# Changing a nanobody against an anti-sigma factor antagonist

The target is an anti-sigma factor antagonist from unclassified Spirochaetota, possibly one domain of it: MEKITIQKAKNLIEIHINGNLNIHSIDLLENKFRDVLSESGLTNTIIVNCEKLDSIDSSGLGMLISLSKQTEKKEIDFYLYGLSRKISALFDISNLDKYFKIISEEEYRSLKE

The starting nanobody, numbered sequentially like the target: EVQLVESGGGLVQPGGSLRLSCAASGRTDDVTRVGWYRQAPGKGRELVAGIRVRLGKTGYADSVKGRFTISRDNAKNTLYLQMNSLRPEDTAVYYCAFRGRVTVNVPVSELTYWGQGTLVTVSS

Structure prediction before any mutation:
């Protein structure tokens, strides 16, 4: 299974992070993200799908913050989806649940329509 | 809070033109994107044209490129859609939309302000 996979739709790009996001994998995510952001057109939403994200460290968290700032500069909405209970707890302790818009399953399905 | 009122819809023959207007009132300082959507009978709402507010960058759906032009008059707080070379498949209710900045405290469904819509019918 690829560690980072991309799904494109009309105005939305979904980025799946599979496995671990740490110092050894953040460059792959950044490179894929750069390719996604170089596209022009009507793309207005990026969802980072974390359903298969098993672990994340401080380097991974820093990368997500960096990507969120890049999307803000491009006026593209940035959402996280599918955090496990373990990773959600980490976000809560780090106050990152107050930084990232983490969307519900209902919101996720609504955006994909 | 933003209120949006569309106007300019109507009946037009294929090949004709229409200009839609969207007058916005209220606070727009948190708006990051503005655009026009359309919804044909029995179909979902689709983004037709948009402007990224801070960047000034425009974008168009492939089906309307070269025929439609989106523009904005900031002094009048008004969004326009110039629709040329209209086709029967352009028939739809057209909605303007102002999209607010994403925040953790606002549900996704509440970020977009919508007008009531204006009907465009393209028919012989």
């Amino acid at each position: 299974m690829e560690k980072i996979t991309i799904q494109k739709a009309k105005n939305l790009i979904e980025i799946h992070i599979n496995g671990n996001l740490n110092i050894h994998s953040i460059d792959l995510l950044e490179n894929k993200f750069r390719d996604v952001l170089s596209e022009s057109g009507l793309t207005n939403t990026i969802i980072v799908n974390c359903e298969k994200l098993d672990s994340i460290d401080s380097s991974g968290l820093g990368m997500l913050i960096s990507l969120s700032k890049q999307t803000e500069k491009k006026e593209i909405d940035f959402y996280l989806y599918g955090l496990s209970r373990k990773i959600s707890a980490l976000f809560d302790i780090s106050n990152l649940d107050k930084y990232f818009k983490i969307i519900s399953e209902e919101e996720y399905r609504s955006l994909k329509e | 809070e933003v209120q949006l009122v569309e106007s300019g819809g109507g009946l037009v023959q294929p090949g004709g033109s229409l200009r839609l207007s969207c007058a916005a009132s209220g606070r727009t300082d948190d708006v990051t994107r503005v655009g026009w959507y359309r919804q044909a009978p029995g179909k979902g709402r689709e983004l037709v044209a948009g402007i990224r507010v801070r960047l000034g960058k425009t974008g168009y759906a492939d089906s309307v490129k070269g025929r439609f032009t989106i523009s904005r008059d900031n002094a009048k707080n008004t969004l326009y859609l110039q629709m040329n070379s209209l086709r029967p498949e352009d028939t739809a209710v057209y909605y303007c939309a102002f999209r607010g900045r994403v925040t953790v405290n606002v549900p996704v469904s509440e970020l977009t302000y919508w007008g009531q819509g204006t009907l465009v019918t393209v028919s012989s």

All structures and effects described here are computed, not measured by experiment.

## Trial 1: p.Arg52Pro and p.Val102Tyr

Predicted affinity falls sharply, and no reliable pose emerges. In the starting design, Arg52 in CDR2 hydrogen-bonds to the backbone of target Thr43, which proline cannot do. Val102 in CDR3 rests against target Asp77, Tyr79 and Lys101, where tyrosine may be too bulky.

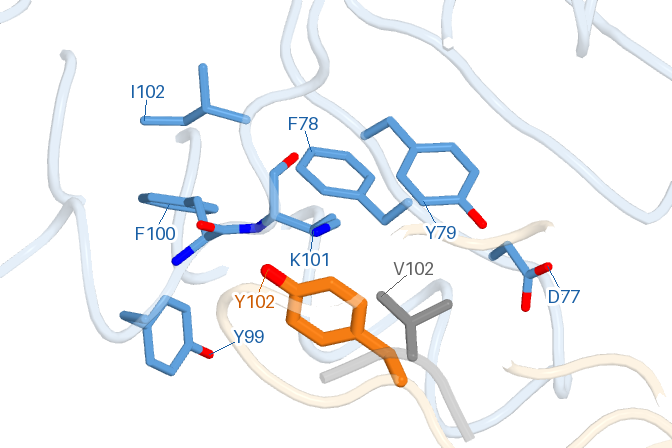
p.Val102Tyr laid onto the earlier pose near target Asp77, Tyr79 and Lys101, with the old side chain gray, the new orange and the target blue. These views use one predicted model apiece and draw its polar contacts as dashes; only those that persist from model to model count as bonds in the text.

## Trial 2: p.Arg52Leu and p.Gly59Val

This pair comes out far behind in the prediction, and the nanobody docks differently. Leu52 lies against target Ser110 and Leu111, which Val59 also grazes. Losing the polar link to target Thr43 may have released CDR2.

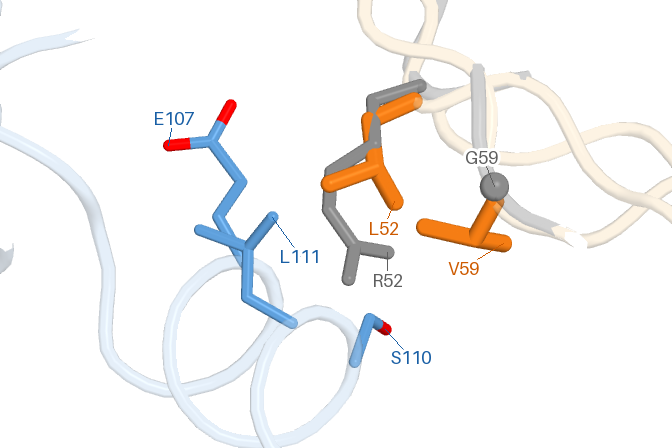
p.Arg52Leu and p.Gly59Val near target Ser110 and Leu111, with the old binder laid onto the new pose.

## Trial 3: p.Thr32Pro, p.Arg54Phe and p.Lys57Leu

The modelled interface deteriorates greatly. Phe54 keeps its main-chain bond to target Glu75 but cannot reproduce arginine's bond to the backbone of target Lys73. Binder Arg33 also loses its bond to Glu75, perhaps because of the neighbouring proline, and Leu57 finds no steady contact.

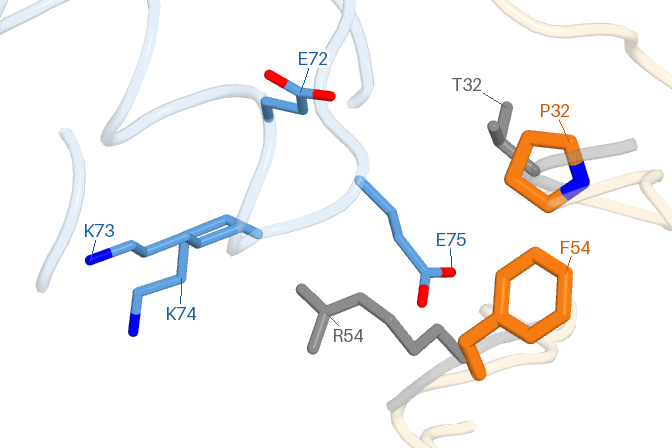
p.Arg54Phe and p.Thr32Pro near target Lys73 and Glu75.

## Trial 4: p.Arg52Lys and p.Arg99His

These changes are predicted to improve binding and become the running best. Lys52 hydrogen-bonds to the backbones of both Thr43 and Lys74 on the target, where arginine reached only Thr43. That may outweigh the losses: His99 in CDR3 gives up a salt bridge to target Asp77 and a bond to Tyr79, and binder Arg33 releases the Glu75 backbone.

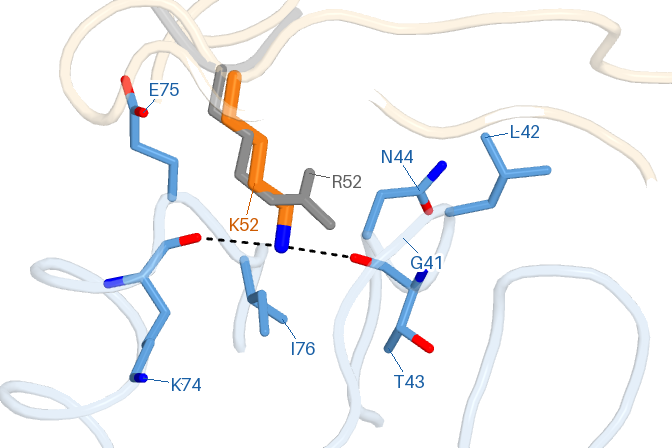
p.Arg52Lys near target Thr43, Lys74 and Glu75.

## Trial 5: p.Arg33His and p.Lys57Glu

Predicted affinity rises, and both changes join the running best. His33 in CDR1 replaces arginine's salt bridge to target Asp77 with a hydrogen bond and close packing, while staying against Asn44. Glu57 settles against target Gly41, whereas lysine only brushed Ser40. Either closer fit could be responsible.

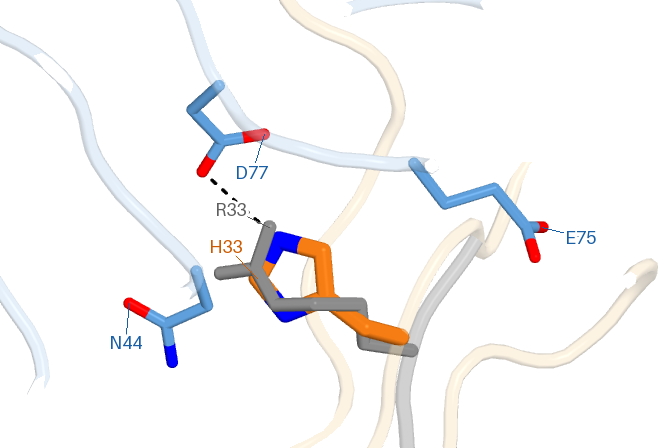
p.Arg33His near target Asn44 and Asp77.

## Trial 6: p.Arg54Met, p.Gly59Arg and p.Pro107Leu

The variant falls far behind in the prediction, with no dependable pose. Methionine cannot supply Arg54's side-chain bonds to the backbone of target Glu72 and Lys73, at a helix end where exposed carbonyls typically welcome a positive charge. The other two positions had only marginal contacts.

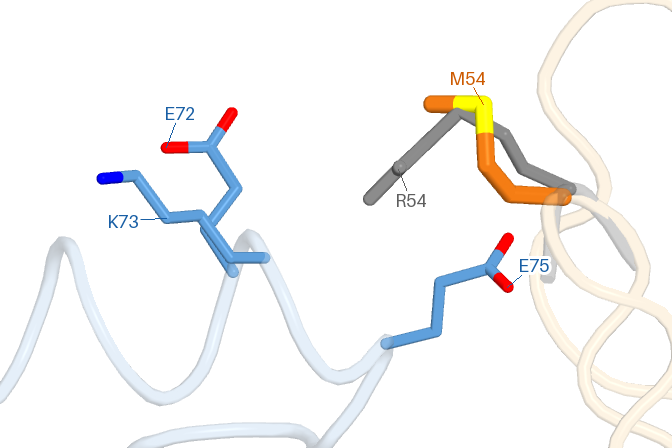
p.Arg54Met laid onto the earlier pose near target Glu72, Lys73 and Glu75.

## Trial 7: p.Thr32Ser, p.His33Arg and p.Leu55Thr

This set is expected to reduce affinity. Arg33 regains its salt bridge to target Asp77, and Thr55 trades packing against target Lys74 for another bond to Glu75. Binder Lys52, however, loses its bond to target Thr43, so the new polar contacts may come at a cost nearby.

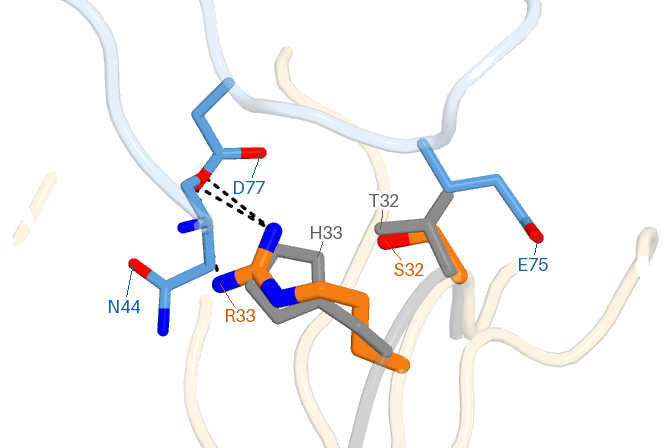
p.His33Arg and p.Thr32Ser near target Asn44, Glu75 and Asp77.

## Trial 8: p.Lys52Gly and p.Val102Leu

Predicted affinity drops steeply, and the complex cannot be modelled with confidence. Glycine removes the side chain that reached target Thr43, while leucine may overfill Val102's place beside target Asp77, Tyr79 and Lys101.

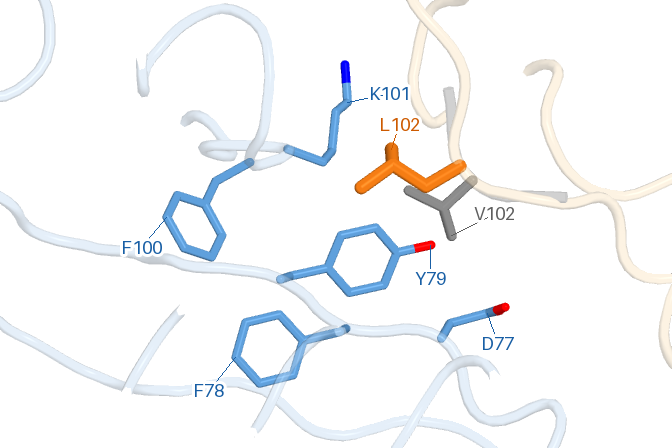
p.Val102Leu laid onto the earlier pose near target Asp77, Tyr79 and Lys101.

## Trial 9: p.Gly59Arg, p.Val104Ala and p.Val106Ile

The changes are predicted to impair binding severely, leaving the pose uncertain. Both CDR3 valines make main-chain bonds to target Lys101, and Val104 also covers target Lys98, Tyr99 and Phe100. Alanine would cover less, and Arg59 may crowd the target's Gly41–Leu42 loop.

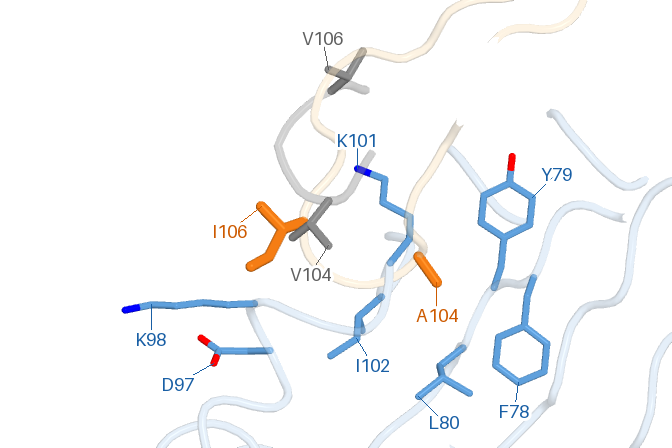
p.Val104Ala and p.Val106Ile laid onto the earlier pose near target Lys98 and Lys101.

## Trial 10: p.Leu55Thr and p.His99Arg

Predicted affinity is essentially unchanged, and the running best stays. Arg99 restores the salt bridge to target Asp77 and the bond to Tyr79, while Thr55 loses leucine's packing against target Lys74. Gain and loss may cancel.

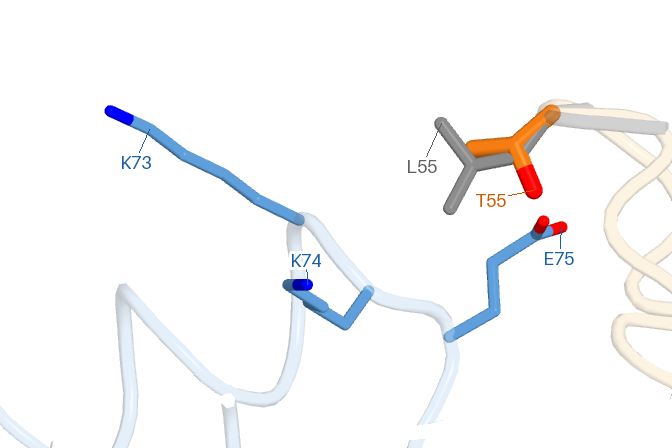
p.Leu55Thr near target Lys74 and Glu75.

## Trial 11: p.Lys52Ser and p.Gly59Pro

This pair lands far behind in the prediction and yields no trustworthy pose. Serine is probably too short to reach target Thr43 as lysine does, and proline may distort the binder's backbone beside target Gly41 and Leu42.

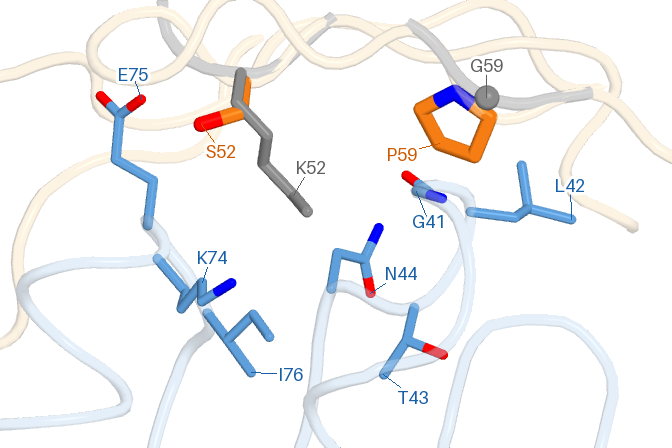
p.Lys52Ser and p.Gly59Pro laid onto the earlier pose near target Gly41, Leu42 and Thr43.

## Trial 12: p.Gly100Pro and p.Val104Pro

Predicted affinity plunges, with no clear placement of the nanobody. Proline lacks an amide hydrogen and restricts the backbone, so two in CDR3 could disrupt the main-chain pairing between position 104 and target Lys101.

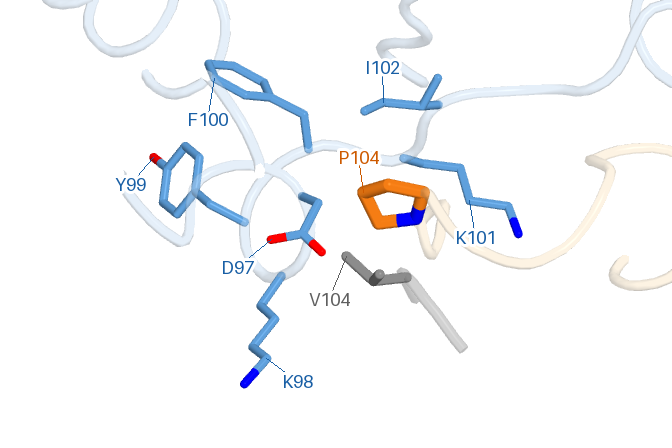
p.Val104Pro laid onto the earlier pose near target Lys98 and Lys101.

## Trial 13: p.Arg54Ser, p.Val104Ile and p.Val108Trp

A large loss of affinity is expected, and the pose is unresolved. Serine probably cannot reach the target helix end that Arg54 engages. Val108 sits against target Tyr79, Glu107 and Leu111, where tryptophan may not fit. The milder change at 104 cannot be judged separately.

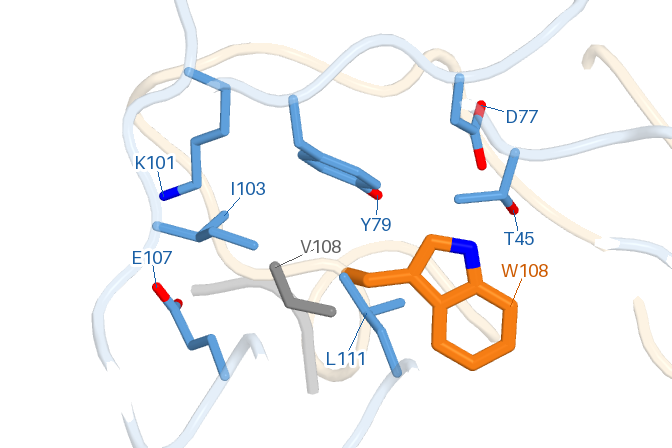
p.Val108Trp laid onto the earlier pose near target Tyr79, Glu107 and Leu111.

## Trial 14: p.Leu55Ser, p.Pro107Glu and p.Leu111Met

The modelled interface deteriorates markedly. Ser55 no longer rests on target Lys74, and Met111 has no steady partner. Although binder Glu107 meets target Lys98 and His99 gains a bond to target Asp77, Val102 leaves Asp77 and Tyr79, and Arg54 releases target Lys73. Binder Glu110 also approaches Asp77, probably adding repulsion.

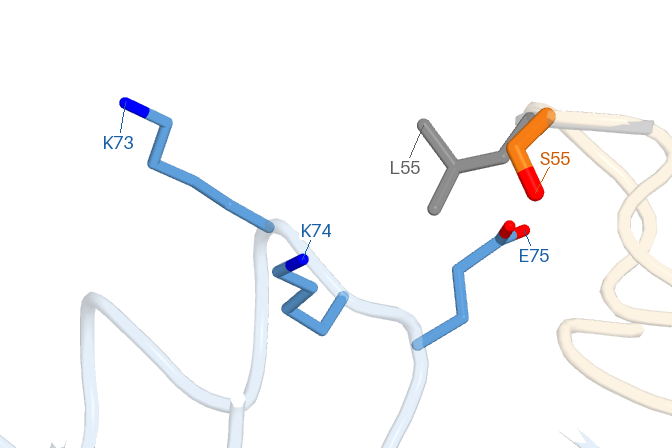
p.Leu55Ser near target Lys74 and Glu75.

## Trial 15: p.His99Arg, p.Thr103Leu and p.Val106Thr

The modelled interface improves, and all three changes enter the running best. Where histidine only grazed target Asn44, Arg99 hydrogen-bonds to Asn44 and Thr45 and forms a salt bridge with Asp77. Binder His33 gains a bond to the target's Glu75 backbone, though Val104 slips off Tyr99. Positions 103 and 106 keep their contacts, but may help arginine form this network, which differs from its contacts in trial 10.

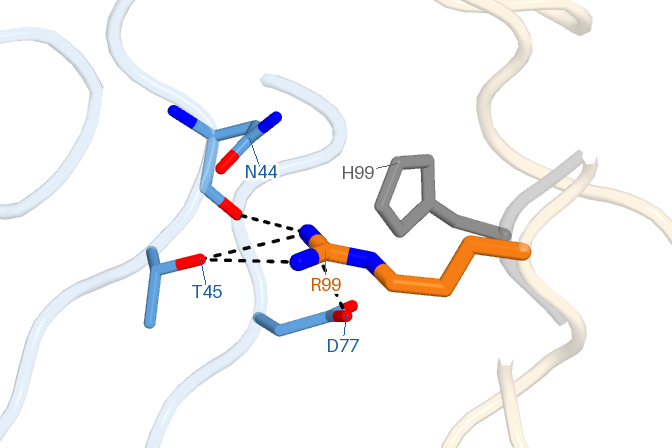
p.His99Arg near target Asn44, Thr45 and Asp77.

## Trial 16: p.Gly59Asn, p.Arg99Tyr and p.Val108Ile

Predicted affinity falls a long way, and no convincing pose is found. Tyrosine cannot replace Arg99's salt bridge to target Asp77. Asn59 and Ile108 add bulk beside target Leu42 and Tyr79, respectively, which may also contribute.

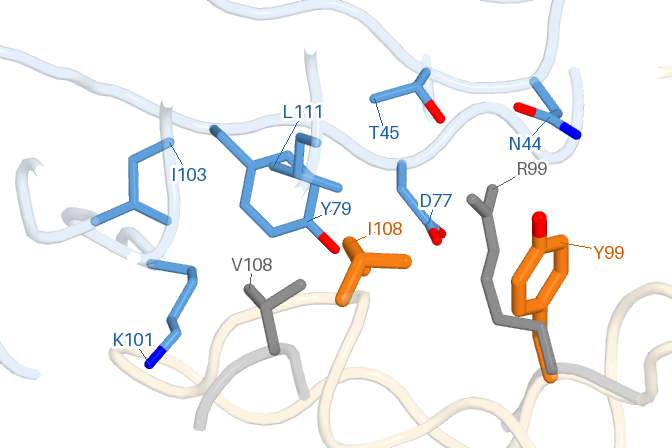
p.Val108Ile and p.Arg99Tyr laid onto the earlier pose near target Asn44, Asp77 and Tyr79.

## Trial 17: p.Gly50Tyr, p.Thr58Glu and p.Leu111Phe

These changes are predicted to impair binding heavily. Yet Tyr50 gains a bond to the backbone of target Leu42 and lies against Leu42 and Asn44, while Glu58 and Phe111 remain peripheral. The contacts do not explain the result.

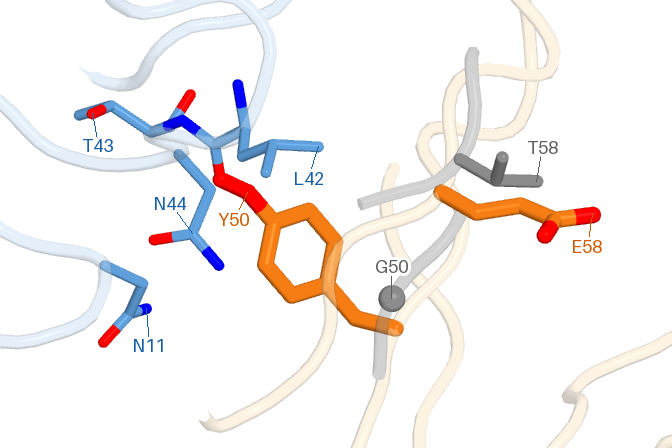
p.Gly50Tyr and p.Thr58Glu near target Leu42 and Asn44.

## Trial 18: p.Arg54Ala and p.Gly59Val

The pair comes out far behind in the prediction, without a credible pose. Alanine removes Arg54's bonds to target Glu72 and Lys73, and valine may crowd target Gly41 and Leu42. Either could account for the loss.

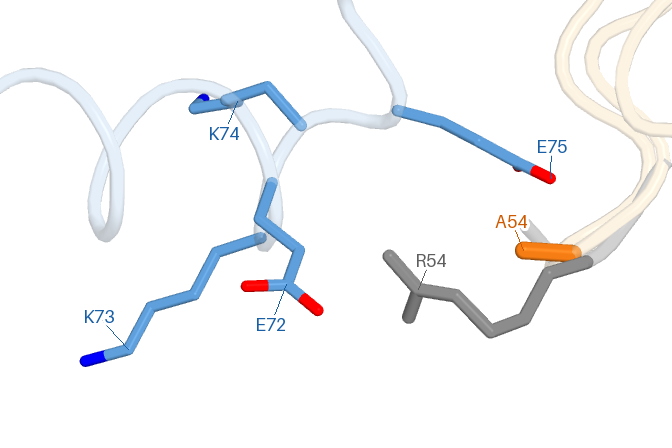
p.Arg54Ala laid onto the earlier pose near target Glu72 and Lys73.

## Trial 19: p.Arg99His and p.Thr106Ser

This combination is expected to reduce affinity greatly. His99 abandons the network with target Asn44, Thr45 and Asp77, and Ser106 loses the main-chain bond to target Lys101. Binder His33, Lys52 and Arg54 each lose a bond to the target backbone, though His33 gains one to Asp77. Histidine at 99 was accommodated earlier, so its effect probably depends on its surroundings.

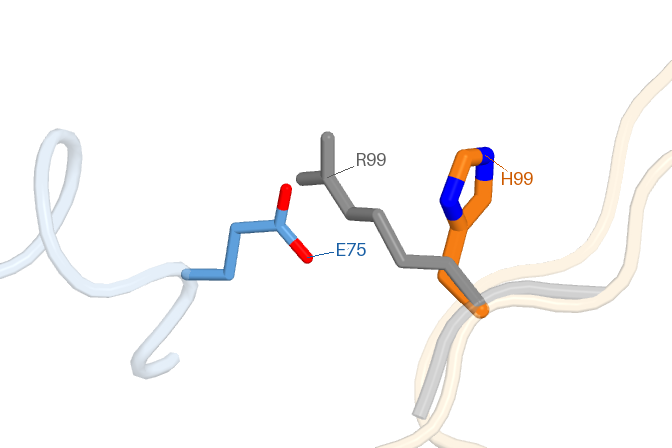
p.Arg99His near target Glu75, with the old binder laid onto the new pose.

## The resulting design

The best design comes from trial 15 and carries p.Arg33His, p.Arg52Lys, p.Lys57Glu, p.Thr103Leu and p.Val106Thr, with Arg99 restored. It is far ahead of the start in the prediction, and its interface is modelled with confidence.

Its sequence: EVQLVESGGGLVQPGGSLRLSCAASGRTDDVTHVGWYRQAPGKGRELVAGIKVRLGETGYADSVKGRFTISRDNAKNTLYLQMNSLRPEDTAVYYCAFRGRVLVNTPVSELTYWGQGTLVTVSS

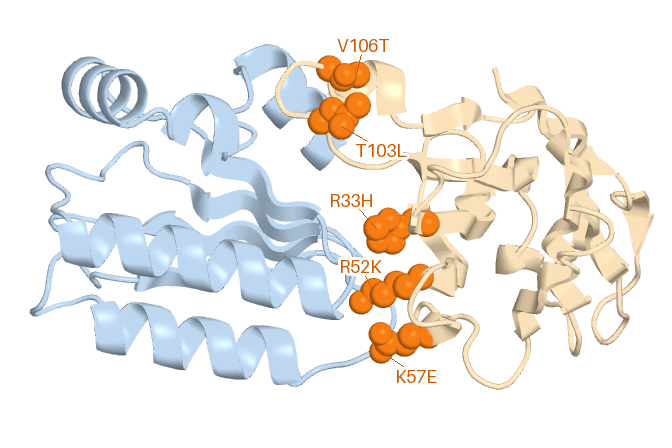
The whole final complex, target pale blue and binder pale orange, with side chains that differ from the start as orange spheres.

## What this target wants from a binder

Because changes always come in groups, preferences at single positions are inferences. In CDR2, the predictions favor long, positively charged donors for the target's exposed backbone: Lys52 for Thr43 and Lys74, and Arg54 for Glu72 and Lys73. Leu55 adds packing against target Lys74, and Glu57 bonds to target Gly41. Around target Asn44 and Asp77, they favor His33 together with Arg99.

Along CDR3, they favor compact, branched side chains. Val102 and Val108 meet target Tyr79, while Val104 and Thr106 pair through their main chain with target Lys101. Framework Leu47, never varied, rests against target Asn11 and Leu42.

The predictions argue against uncharged residues at binder positions 52 and 54, extra bulk at 102 and 108, new prolines in the binding loops, and replacing Gly50 or Gly59.